The target is a SinR family protein from Acinetobacter, possibly a single domain of it.

Target sequence: MNFLIIYNTPHKQNLIEIDKLIQDFEIFQRINESSWIVHSENSATLIKNELSNRMGISDSILVFEITRKWAVANAIDLGDWLEHNQ

Starting binder: SDLYEEVLEFEFPEGADDEMVREFLEAMAEHLGPGVEMDFEDGKLTVRIRDEDEERLEILANQVRPFIEALMDFLARQQ

All structures and changes in binding described here are computational predictions, unconfirmed by experiment.

The first variant combines M20F in binder helix 1 with P66T in helix 2. Neither original residue has assignable contacts, since the starting binder cannot be placed reliably. Predicted affinity increases greatly, and this becomes the working design. F20 lies against target F64 and W70, while T66 hydrogen-bonds to target N8. Removing proline may also steady helix 2, but either substitution could be responsible.

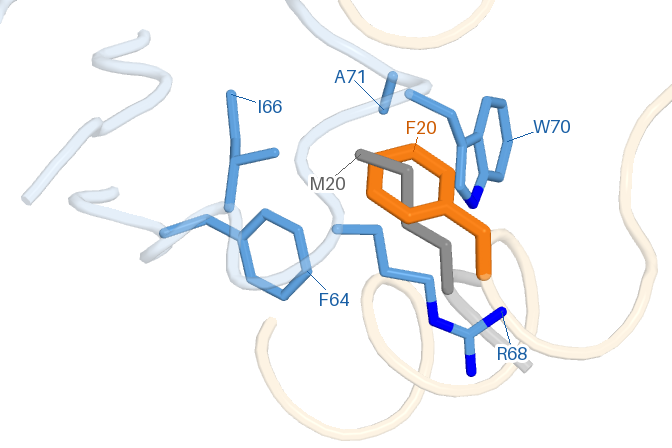
M20F near target F64 and W70, with the old side chain gray, the new one orange and target residues blue. Here and below, any dashes link polar atoms that lie close in one sampled model; the discussion ignores those that don't recur across predictions.

E23I and Q63S come next. E23 touches target F64 and forms a salt bridge with target R68; Q63 rests against target N8 and S60. The variant is far inferior by the score. S63 hydrogen-bonds to N8, but the salt bridge disappears, as does binder H31's hydrogen bond to S60. These polar losses probably outweigh the gain.

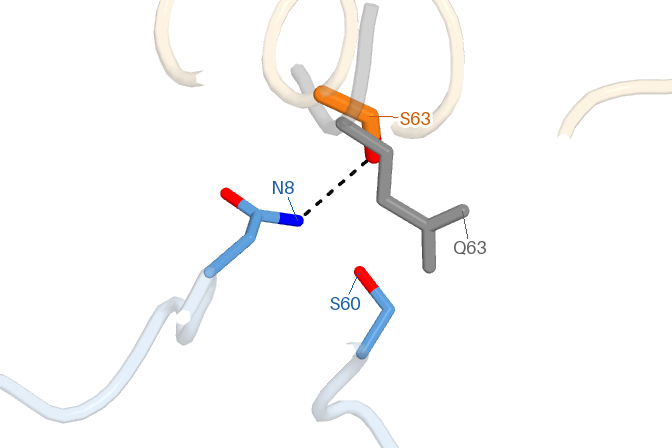
Q63S with target N8 and S60.

D17N alters a loop residue touching target W70, and Q78N shortens one that meets target W70, N74 and the A71 backbone. Predicted affinity is essentially unchanged, and the working design stays. N17 only grazes the target and N78 shifts to target L78, suggesting that the old contacts matter little here.

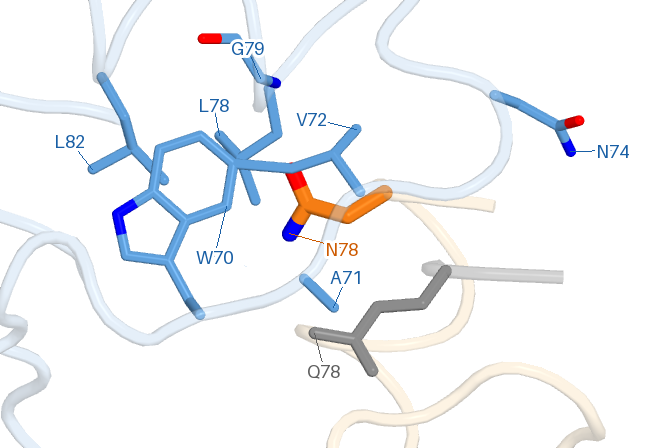
Q78N with target W70, A71, N74 and L78.

E19P replaces a residue that just brushes target R68, while E23Q neutralizes R68's salt-bridge partner. Predicted affinity decreases. Q23 still touches target F64, but P19 has no lasting contact. The lost charge pair or a proline in helix 1 could account for the drop.

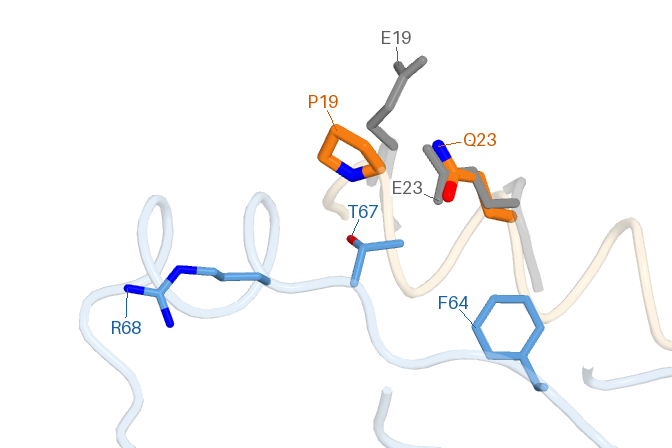
E19P and E23Q near target F64 and R68.

E69G and A70G remove two side chains from helix 2, where E69 skims target N32 and A70 sits against target I6. This pair is superior by the score and is carried forward. Both glycines make only faint contact, but binder F67 now reaches target S60 and I61, and binder F74 reaches target L4. The extra room may let the helix settle closer.

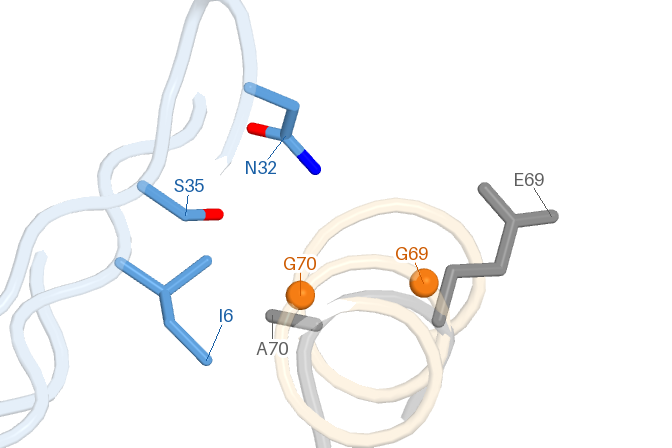
E69G and A70G with target I6, N32 and S35.

F67Y adds a hydroxyl to the ring contacting target I6, S60, I61 and L62, and G70H puts a ring where glycine lightly meets target I6, I31, N32 and S35. Predicted affinity decreases sharply, and no reliable binding mode remains. Crowding at position 70 is a plausible cause.

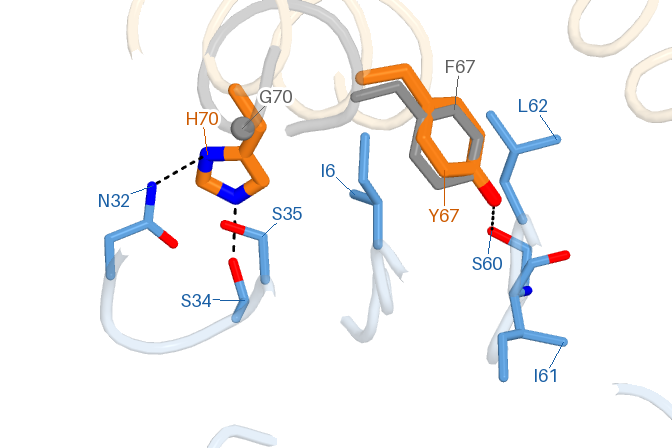
F67Y and G70H near target I6, N32, S35 and L62.

F67Y is then paired with E30D, at a position with no persistent target contact. The score is about level, so the working design is kept. Y67 hydrogen-bonds to target S60 and the I61 backbone, while binder H31 loses those same bonds. This apparent even trade points to G70H as the main problem in the previous variant.

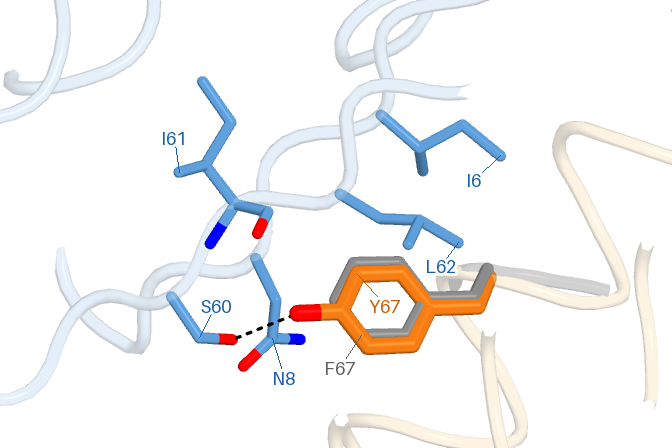
F67Y with target I6, S60, I61 and L62.

F20Q replaces the ring against target F64 and W70, and Q78M changes another neighbor of W70. Predicted affinity increases, and both enter the working design. Q20 touches target W70 and A73 and makes a backbone hydrogen bond with W70, while binder D17 gains contacts with target A73 and N74. M78 lies against target I76 and W81, a nonpolar patch that should suit methionine. The two contributions cannot be separated.

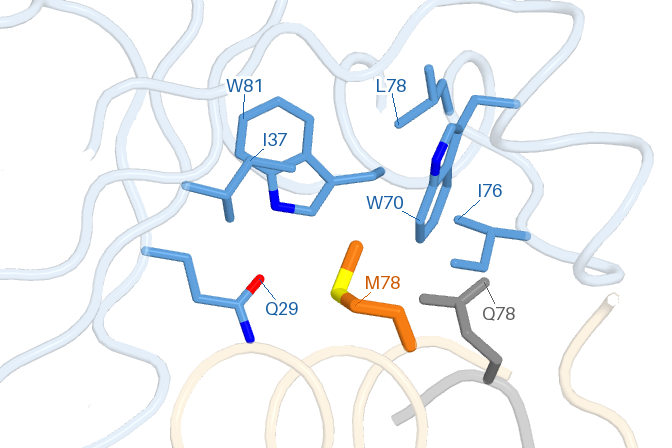
Q78M with target I76, L78 and W81.

Q20G removes the side chain beside target W70 and A73, and E23Q changes a residue that now touches only target F64. The result is inferior by the score. Both new residues scarcely reach the target, and the backbone bond with W70 is gone. Helix 1 probably loses both packing and, through glycine, some stability.

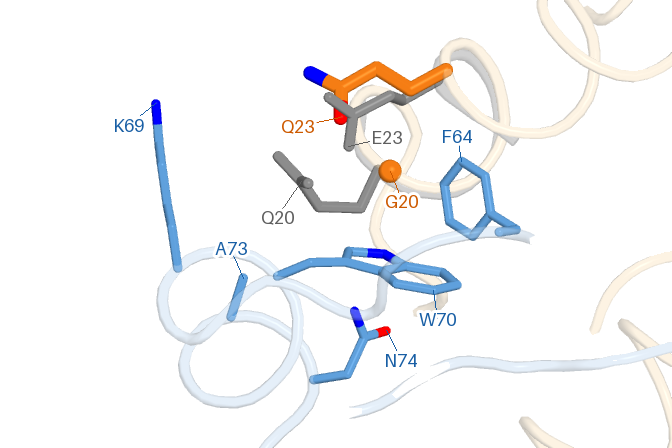
Q20G and E23Q near target F64, W70 and A73.

D17I changes the loop residue that touches target A73 and has a backbone hydrogen bond with target N74; M28F enlarges one just within reach of target L62. Predicted affinity decreases steeply. I17 loses steady contact, F28 gains nothing, and binder Q20 and E23 lose interactions, suggesting that the loop and helix 1 shift.

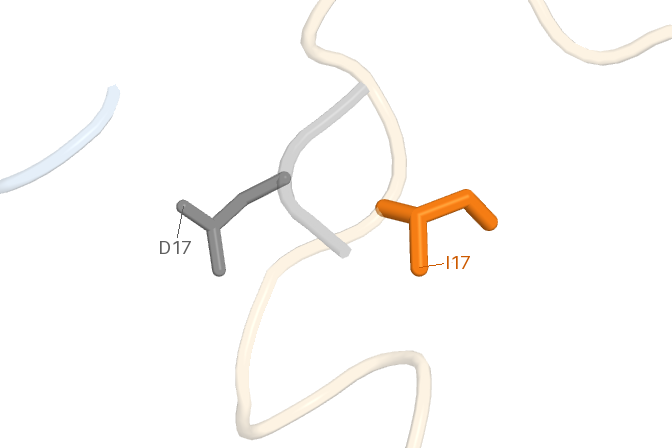
D17I, with the old binder laid onto the new pose and no target residue near enough to draw.

F24Y modifies the ring contacting target I6, L62 and F64, while G70S adds a small side chain near target I6 and N32. By the score, the variant is far inferior. S70 hydrogen-bonds to N32, but Y24 keeps only F64, and binder F67 loses target I61. The hydroxyl may suit this nonpolar site poorly, or serine may push helix 2 outward.

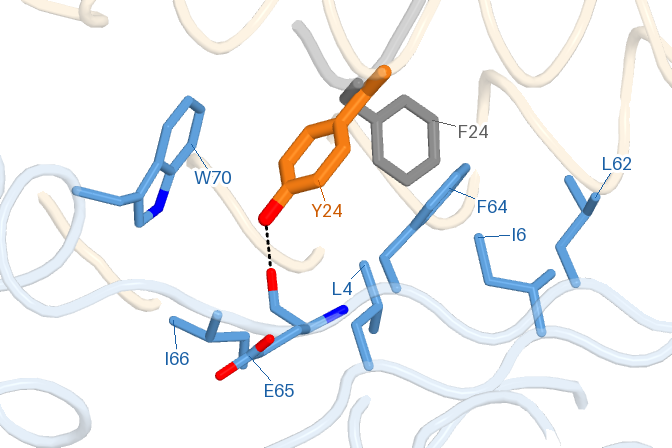
F24Y with target I6, L62 and F64.

D17Y replaces the residue beside target A73 and N74, and F67M the ring spanning target I6, S60, I61 and L62. There is a large decrease in predicted affinity. Y17 makes no stable contact, and M67 reaches only target N8 and L62. Methionine probably covers this strand surface less well than a ring, though the loop's lost contacts may matter too.

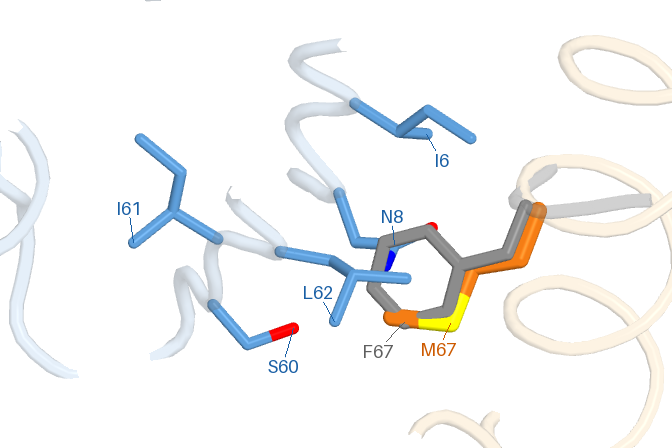
F67M with target I6, N8, S60, I61 and L62.

L71R and M78R put arginines where leucine meets target W70 and methionine meets target I76 and W81. The variant is far inferior by the score and cannot be placed reliably. Bringing bulky, charged groups into nonpolar sites is the likely cost.

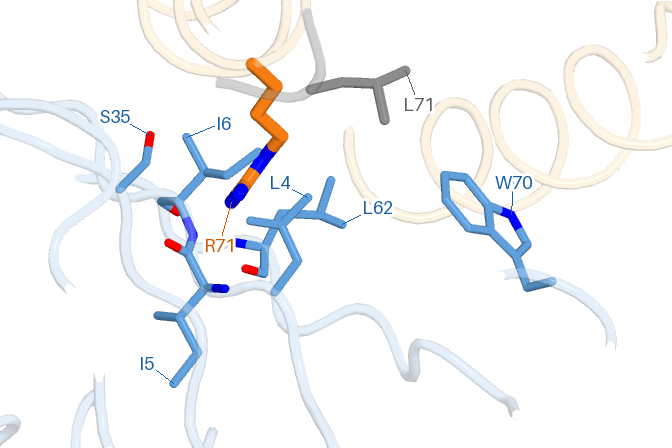
L71R near target L4, I6 and W70, with the variant laid onto the earlier design's pose.

N62A changes a residue with a backbone hydrogen bond to target N8, and F74W enlarges the ring among target L4, I31, I37, I66, W70 and I76. Predicted affinity decreases. A62 only brushes N8, W74 loses I76, and binder D17 and Q20 lose their backbone bonds. Tryptophan may be too large to sit there without displacing the binder.

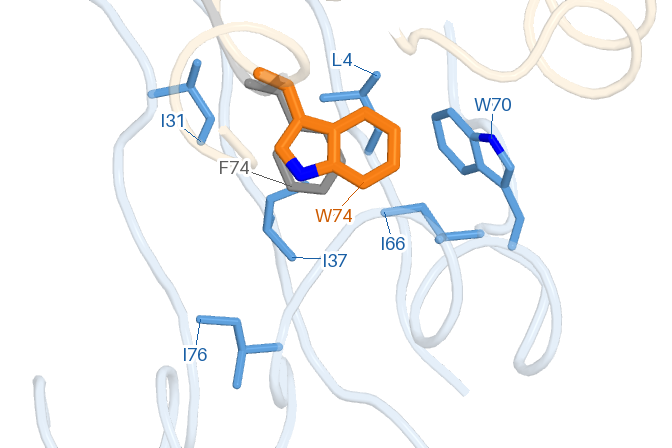
F74W with target L4, I31, I37, I66, W70 and I76.

Q20M alters the residue against target W70 and A73, and L75Y the one against target W70 and N74. This combination is inferior by the score. M20 preserves glutamine's contacts, whereas Y75 gives up W70 for target I76 and a hydrogen bond to N74. Binder H31 and N62 also lose hydrogen bonds, so tyrosine may disturb the wider fit.

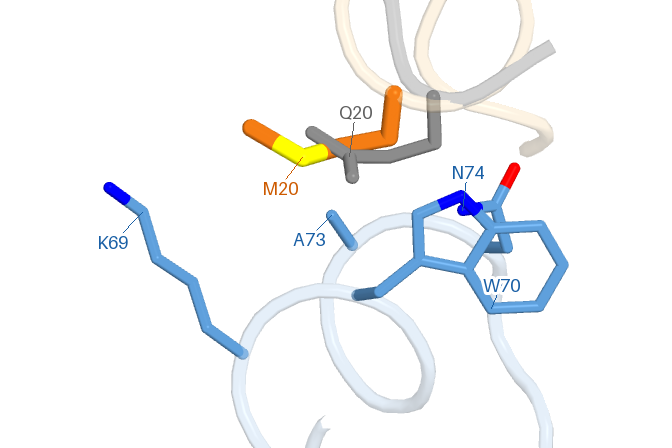
Q20M with target W70, A73 and N74.

G69F adds a ring at the fringe of target N32, and L75Q makes the leucine beside target W70 and N74 polar. Predicted affinity decreases. F69 still hardly reaches N32, Q75 loses steady contact, and binder D17 and Q20 lose their backbone bonds. Losing leucine's nonpolar contact with W70 is a likely contributor.

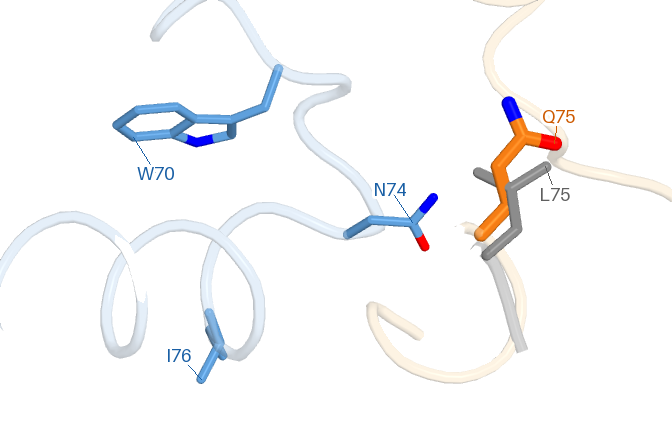
L75Q near target W70, N74 and I76.

The best design overall carries M20Q, P66T, E69G, A70G and Q78M. It is far superior to the start by the score, and its interface is predicted with confidence.

Final binder: SDLYEEVLEFEFPEGADDEQVREFLEAMAEHLGPGVEMDFEDGKLTVRIRDEDEERLEILANQVRTFIGGLMDFLARMQ

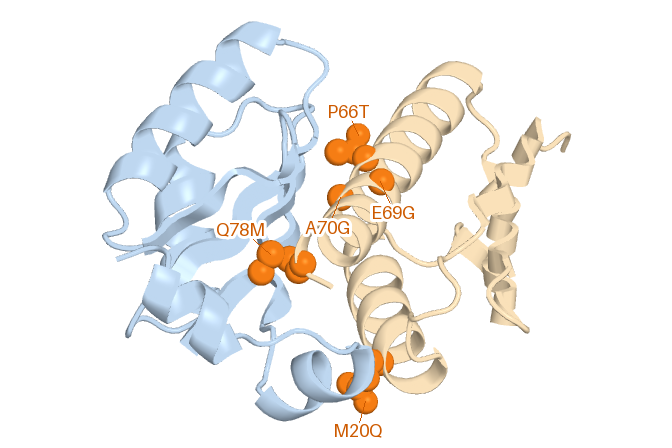
The final complex, with the target pale blue, the binder pale orange and side chains that differ from the start shown as orange spheres.

The predictions favor a binder that covers the target's nonpolar surface with closely fitted side chains, although paired substitutions leave individual preferences tentative. The center calls for binder F24 against target I6, L62 and F64; phenylalanine or tyrosine at 67 over target S60 to L62; and F74 among target L4, I31, I37 and W70. Leucines at binder 71 and 75 suit target W70, and methionine at 78 suits target I76 and W81. Glycine at binder 70 appears to allow a close approach.

Around this center, the predictions favor polar contacts: binder T66 with target N8, binder H31 with target S60 and I61, and binder D17 and Q20 with target N74 and W70. Glutamate is best retained at binder 23. They disfavor added bulk at binder 70 or 74, arginine at 71 and 78 together, large hydrophobic residues at 17, and new hydrogen bonds gained at the expense of nonpolar packing.